A nanobody against a chagasin domain protein

A loop tryptophan, just beyond a short strand containing two glycines, was the landmark of the binding site. The target was the proteinase inhibitor I42 chagasin domain-containing protein from Flavobacteriales, and the binder was a nanobody. All complexes here were modelled, so structures and binding outcomes alike are predictions, not measurements.

Target sequence: MPREDLLEVEVVDPIIESKSEIKPILHEEKQTVVHCSMPCQIGMGARIWKSTYLITDGGTKIPLLFWDGISQAPYWTIIEHNGFFKFTLFFGGLPNDCKTFTLKEEIPEPGGFEVKGIRRNKSDVYRVTVI

Starting nanobody: DVQLVESGGGLVQAGGSLGLSCAASGTIRSINRMGWYRQAPGKQREMVATSTSGGIINYADSAKGRFTISRDNAKNTVYLQMNSLKPEDTAVYYCNYFAVYNISRGRLYWGQGTQVTVSS

Computed backbone of the complex, before any changes:
């Protein structure tokens, strides 16, 4: 089936002027990469909210910087296959003293995904299953 | 889960009219988008008309001015009134709903399809 992006509110972003303002990334800013797999069936819709964080064992929220393979709200990704839907989230760096963290999608209702107790590795590249 | 059932298809002469309906049953939190799609033999499925919960209605160019989509939210039912039918409107017509579980998760549901045949 052809992919169809659906909006809860149909907004056509006007491309009045696209001026790329590329700000230099701070030197030495680390990134944390989380490769997500979500069990899926054809026709499921999914999206990510900017209010998705890594929450450190010290309670610090690490912001979401980039995403790949999934739409950001308000747009929906419509999944066109059974099995696992894969997407990648890029976060700011974890503090050096962080040993465990939680991946959490914070939304104003129950059902945001949450993966607790992820152990720190050397690469800060992780693979998790979300529901 | 949600099941969609189309009705109202059939054989009609060119220039005639036909009304389609599609009712949803099952557990539904909310429905964001309802629509009608069609597929003629040997062609890809194409959008005919869509209606969002926010009141935005879109028509394919081939349908504009002849077809009217409407929805009854109390019955979770979408309708397609088709007037001035042409032989090229012959197709299987499918209803399609995008139901939302929460603000991050939803699912498309398709009906089984209803045949519309327009004779010349």
């Amino acid at each position: 089936m052809p992919r169809e992006d659906l909006l809860e509110v149909e907004v056509v972003d006007p491309i009045i002027e696209s001026k790329s303002e590329i700000k230099p990334i701070l030197h030495e800013e680390k990134q944390t990469v989380v490769h997500c797999s979500m069990p899926c069936q054809i026709g499921m819709g999914a999206r990510i909210w900017k209010s998705t964080y890594l929450i450190t064992d010290g309670g610090t929220k690490i912001p979401l910087l980039f995403w790949d393979g999934i739409s950001q709200a308000p747009y929906w990704t419509i999944i066109e296959h059974n099995g696992f839907f894969k997407f990648t989230l890029f976060f700011g760096g974890l503090p050096n003293d962080c040993k465990t963290f939680t991946l959490k999608e914070e939304i104003p209702e129950p059902g945001g995904f949450e993966v607790k107790g992820i152990r720190r590795n050397k690469s800060d590249v992780y693979r998790v299953t979300v529901i | 889960d949600v099941q969609l059932v189309e009705s109202g298809g059939g054989l009609v002469q060119a220039g005639g009219s036909l009304g389609l309906s599609c009712a949803a049953s099952g557990t539904i939190r909310s429905i964001n988008r309802m629509g009608w799609y069609r597929q003629a033999p040997g062609k890809q499925r194409e959008m005919v008309a869509t209606s969002t919960s926010g009141g935005i209605i879109n028509y394919a160019d081939s349908a504009k001015g002849r077809f009217t989509i409407s929805r009854d939210n109390a019955k979770n039912t979408v309708y397609l009134q088709m007037n001035s039918l042409k032989p090229e409107d012959t197709a299987v017509y499918y209803c399609n709903y995008f139901a939302v579980y929460n603000i991050s998760r939803g699912r498309l549901y398709w009906g089984q399809g209803t045949q519309v045949t327009v004779s010349s």

Residues are numbered sequentially along each chain, not by an antibody scheme. The nanobody's CDR3 ran along the target from G43 to that tryptophan, W49, while its CDR1 reached E4, L6, E8 and E109. Each design was made from, and compared with, the best so far, called the template.

Swapped into the starting template, I103L was predicted to boost binding. In this CDR3 position, leucine kept isoleucine's backbone hydrogen bonds to the target's R47, W49 and E109 and still lay against W49, P108 and E109. It lost touch with I107, and the binder's N102 left E109, so the contacts do not explain the gain. This design became the template.

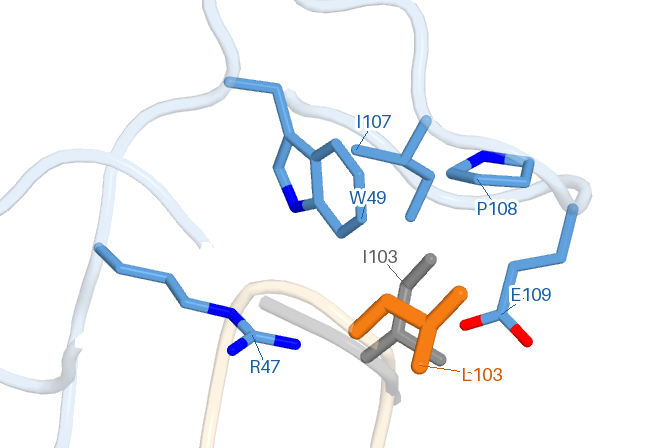
I103L beside target R47, W49 and E109, with the old side chain gray, the new one orange and target residues blue. Only one of the repeated predictions is pictured each time, with dashes for its possible hydrogen bonds; only those that persist from model to model count as bonds in the text.

G106E is worth a look, because it severely impaired predicted binding. The CDR3 glycine had formed a backbone-to-backbone hydrogen bond with the target's G45, whereas the glutamate design could not be placed reliably. Such close pairing of main chains may leave no room for a long, charged side chain.

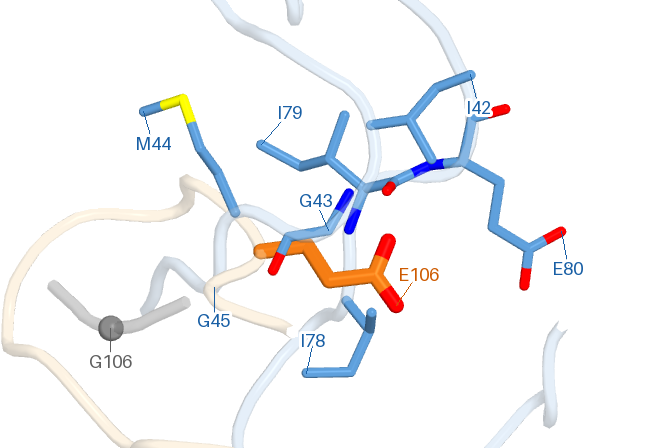
G106E laid onto the earlier pose, near target G43, G45 and I78.

There was reason to expect that S104H with R105P, both in CDR3, made binding much weaker. The serine had hydrogen-bonded to the target's R47, W49 and E105, and the arginine had rested on M38. No dependable complex emerged. Histidine could crowd the serine's place and proline could distort the backbone, but the pair did not separate these possibilities.

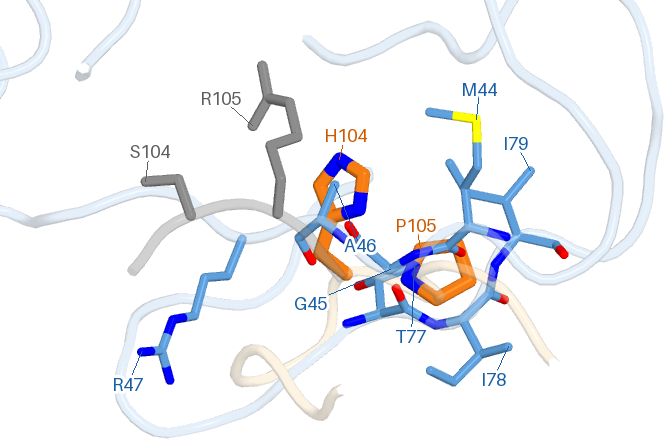
S104H and R105P laid onto the earlier pose, near target G45, A46 and R47.

Against the template, F98R with L103M was predicted to lose heavily. F98, in CDR3, had covered the target's G45, W76 and I78, and L103 had sat by W49, but the new design had no trustworthy pose. Putting a charge on that nonpolar patch was a plausible cause, although neither swap was tried alone.

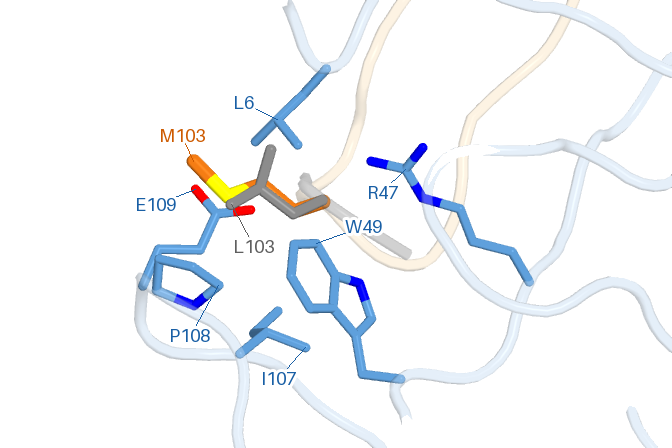
L103M with target R47, W49, P108 and E109.

Placed in the template, L103Y left predicted binding about the same. Tyrosine preserved the backbone bonds and side-chain contacts of leucine and also reached the target's I107. The position evidently had room for a ring, but the added contact brought no clear benefit.

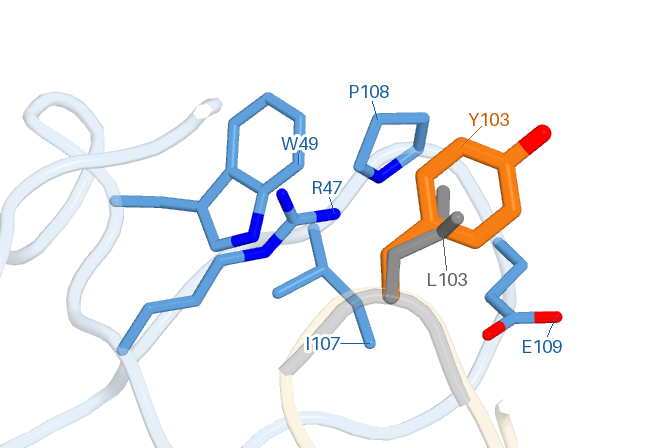
L103Y with target W49, I107 and P108.

R105L deserves a look, because it impaired modelled binding. Where arginine had touched only the target's M38, leucine also met A46 and F113. The binder's N102, L103 and S104 picked up contacts with G111, I107 and F113, respectively. The contacts do not account for the loss, a reminder that touching more residues need not make a better design.

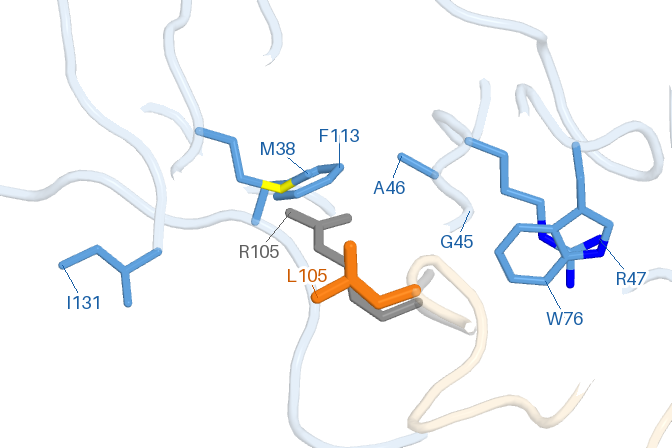
R105L with target M38, A46 and F113.

R105Y was likewise expected to make binding weaker. Tyrosine leaned on the target's M38 just as arginine had. Since both uncharged replacements fell short, arginine's charge or flexibility may have mattered, though no salt bridge was seen to support the case for charge.

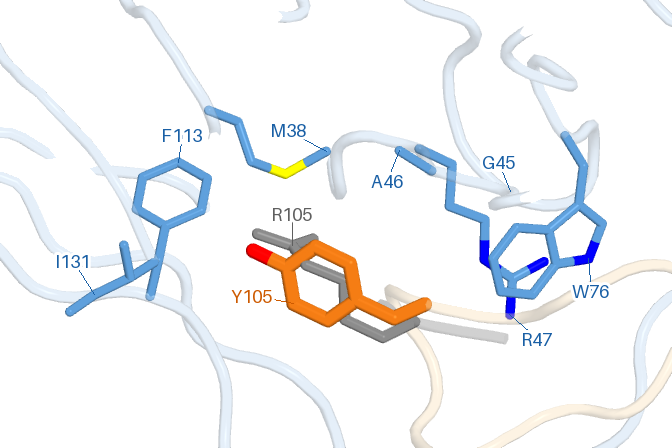
R105Y with target M38, A46 and F113.

Against the template, L103W lost on predicted binding. Tryptophan retained the backbone bonds and added contact with the target's I107, but the pose shifted and the salt bridge from the binder's R29 to the target's E109 disappeared. The double ring was perhaps too bulky for a place that had accepted tyrosine.

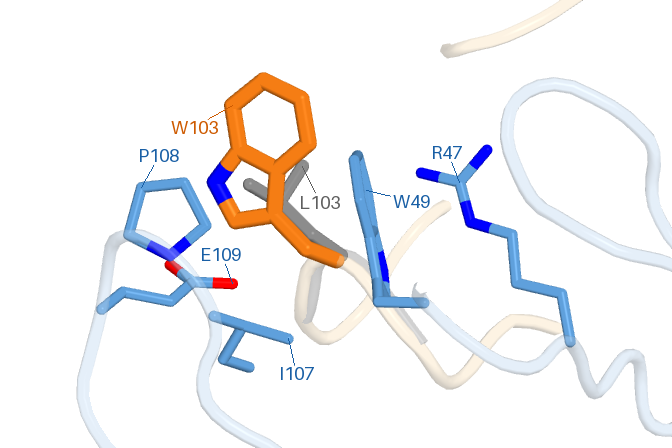
L103W with target W49, I107 and E109.

Swapped into the template, L103R did not appreciably alter computed binding. Arginine made the same backbone bonds and side-chain contacts as leucine, without forming a salt bridge to the target's nearby E109. That tolerance of charge suggested that the main chain did much of the work here.

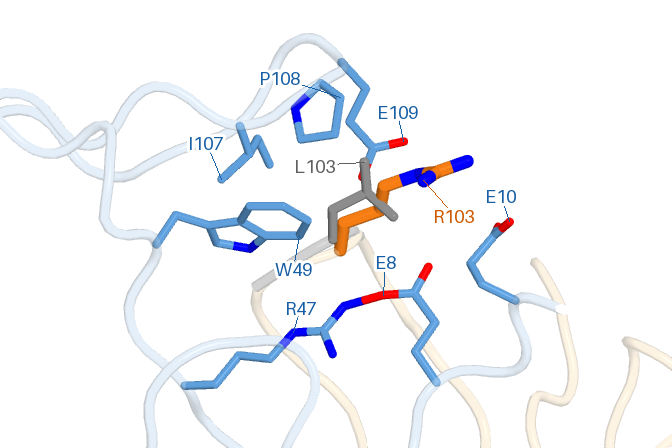
L103R with target R47, W49 and E109.

R33L with S104Y is worth examining, because the pair greatly impaired predicted binding. In the template, R33 of CDR1 touched the target's V9, and S104 bonded to R47, W49 and E105. The variant found no convincing position on the target. As with histidine, a ring had replaced the small serine, but the second swap again prevented assigning blame.

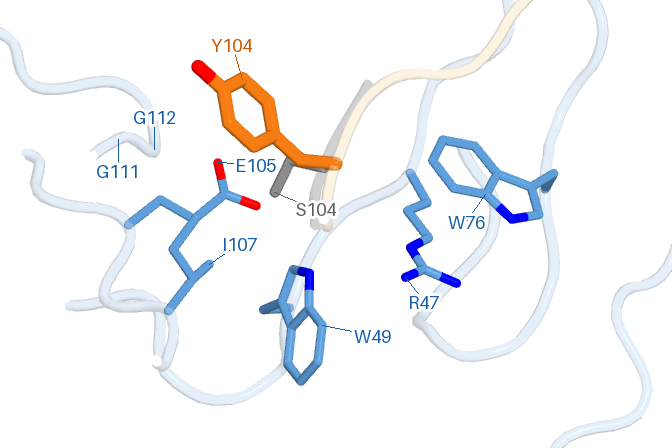
S104Y with target R47, W49 and E105.

There was reason to expect that S104L alone made binding much weaker. The hydrogen bonds to the target's R47, W49 and E105 all vanished, and leucine lay against G111 and G112 instead. The pose moved, and the binder's R105 came off M38. Leucine is larger than serine and has no hydroxyl, so this position appeared to need a small hydrogen-bonding side chain, consistent with both paired swaps there.

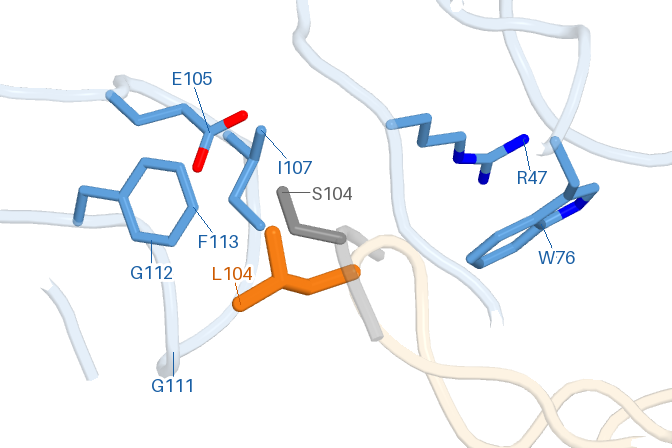
S104L with target R47, E105, G111 and G112.

Against the template, G54R with F98T was predicted to lose by a wide margin. G54, in CDR2, had made no lasting contact, while F98 had lain over the target's G45, W76 and I78. The modelling gave no reliable arrangement. Threonine would cover much less of that patch, although the new arginine could also have contributed.

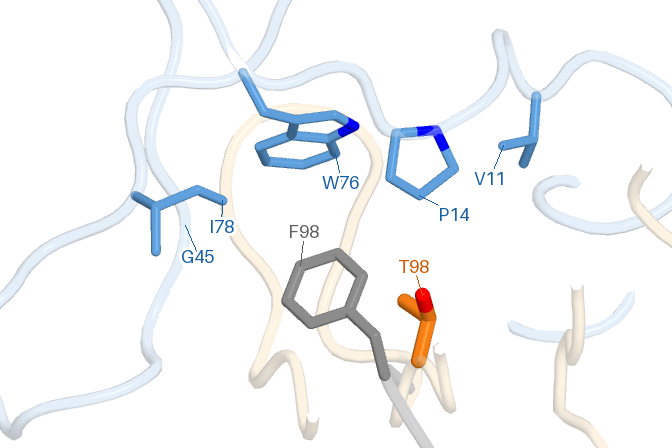
F98T with target G45, W76 and I78.

Introduced into the template, L103A boosted predicted binding. Alanine kept the backbone bonds to the target's R47, W49 and E109 and touched W49, I107 and P108, giving up only the close packing with E109. The binder's S104 also settled against R47. A methyl group apparently sufficed and may have let the loop seat better, though size alone did not order the variants here. This design became the template.

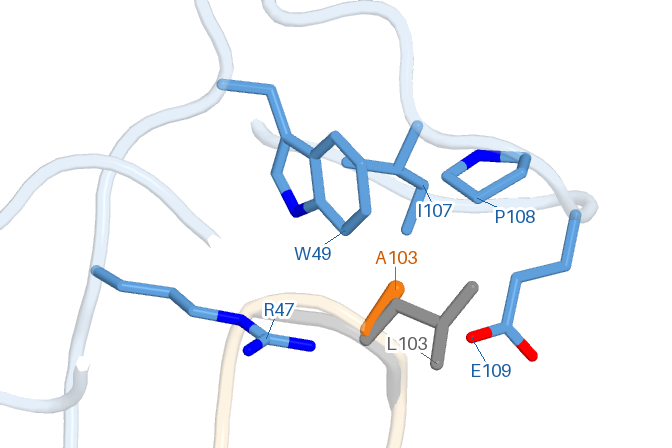
L103A with target W49, I107 and P108.

I56V merits a look, because it barely moved predicted binding. Neither isoleucine nor valine at this CDR2 position held a consistent contact with the target, so removing one carbon probably changed little at the interface. The template kept isoleucine.

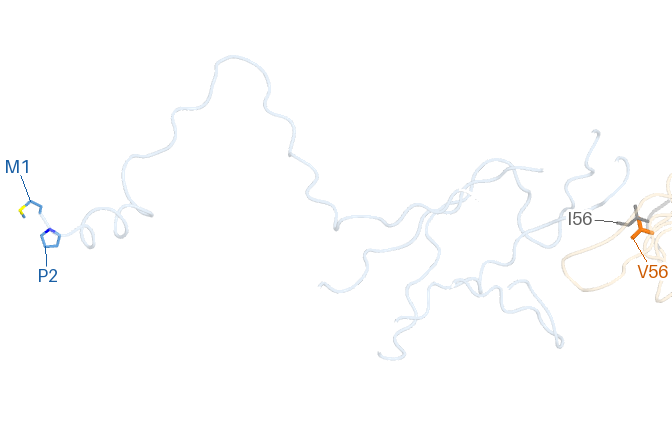
I56V with target M1 and P2.

There was reason to expect that I31N with G54M made binding stronger. Position 31, in CDR1, had no persistent contact before or after, whereas the new CDR2 methionine lay against the target's E10. The binder's R107 gained contact with G43, while its R29 lost the salt bridge to E109 and its V100 left W76. Methionine's reach may have helped, but neither swap was isolated. Both passed into the template.

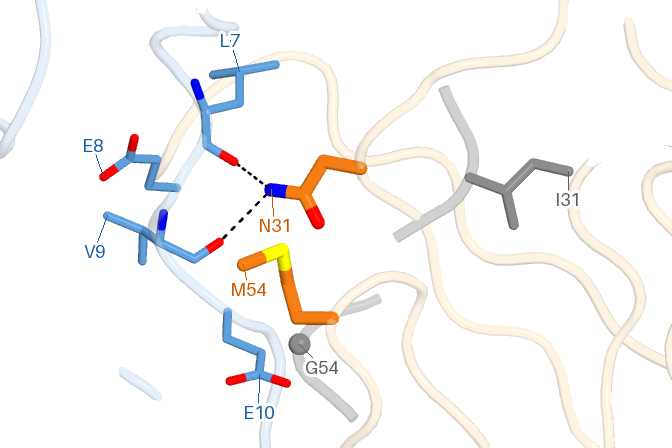
I31N and G54M, with the old binder laid onto the new pose, near target E8, V9 and E10.

Against that template, S30A with F98P was predicted to lose badly. S30, in CDR1, had no regular partner, while F98 still covered the target's G45, W76 and I78. No credible pose was obtained. Proline removes the aromatic ring and constrains the backbone, making it the likelier cause, though the pair could not prove it.

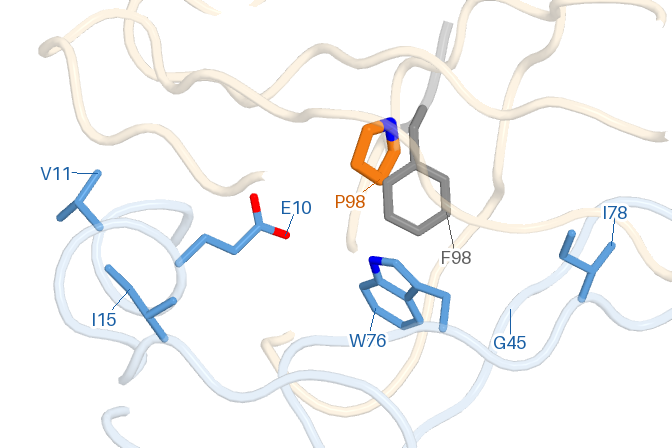
F98P with target G45, W76 and I78.

The best design overall therefore carried I31N, G54M and I103A relative to the start. Its predicted binding was far better than the starting nanobody's, with a moderately confident modelled interface.

Final nanobody: DVQLVESGGGLVQAGGSLGLSCAASGTIRSNNRMGWYRQAPGKQREMVATSTSMGIINYADSAKGRFTISRDNAKNTVYLQMNSLKPEDTAVYYCNYFAVYNASRGRLYWGQGTQVTVSS

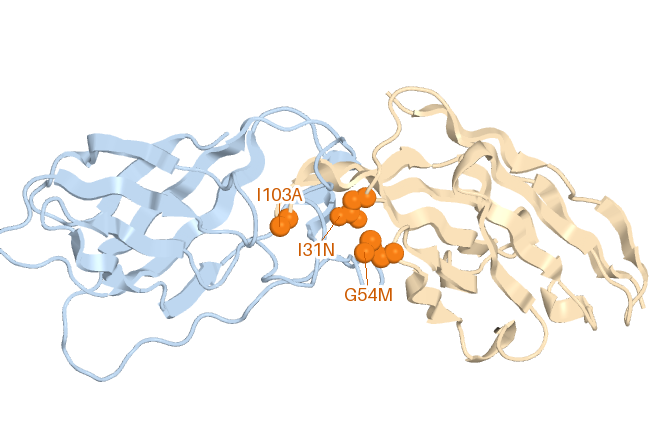
The final complex, with the target pale blue, the binder pale orange and the side chains changed from the start as orange spheres.

For this target, the predictions favored a CDR3 held by its backbone, with the binder's S104, G106 and L108 pairing with the target's R47, G45 and G43. They favored serine at 104, its hydroxyl bonded to E105, and glycine at 106, since leucine at the former and glutamate at the latter were each very costly. Position 103 also bonded through its backbone and accepted varied side chains, with alanine best and tryptophan one to avoid. At 105, arginine beside the target's M38 was preferred to leucine or tyrosine.

The predictions also supported keeping the binder's F98 over the target's G45, W76 and I78, as every design lacking it fared far worse, though always alongside another swap. At the edges of the final interface, the binder's R107 hydrogen-bonded to Q41 and the backbone of I42, and its T52, M54 and I56 gathered around E10, with methionine at 54 favored only in company with N31. Above all, the models favored preserving the close backbone fit over adding bulk to gain contacts.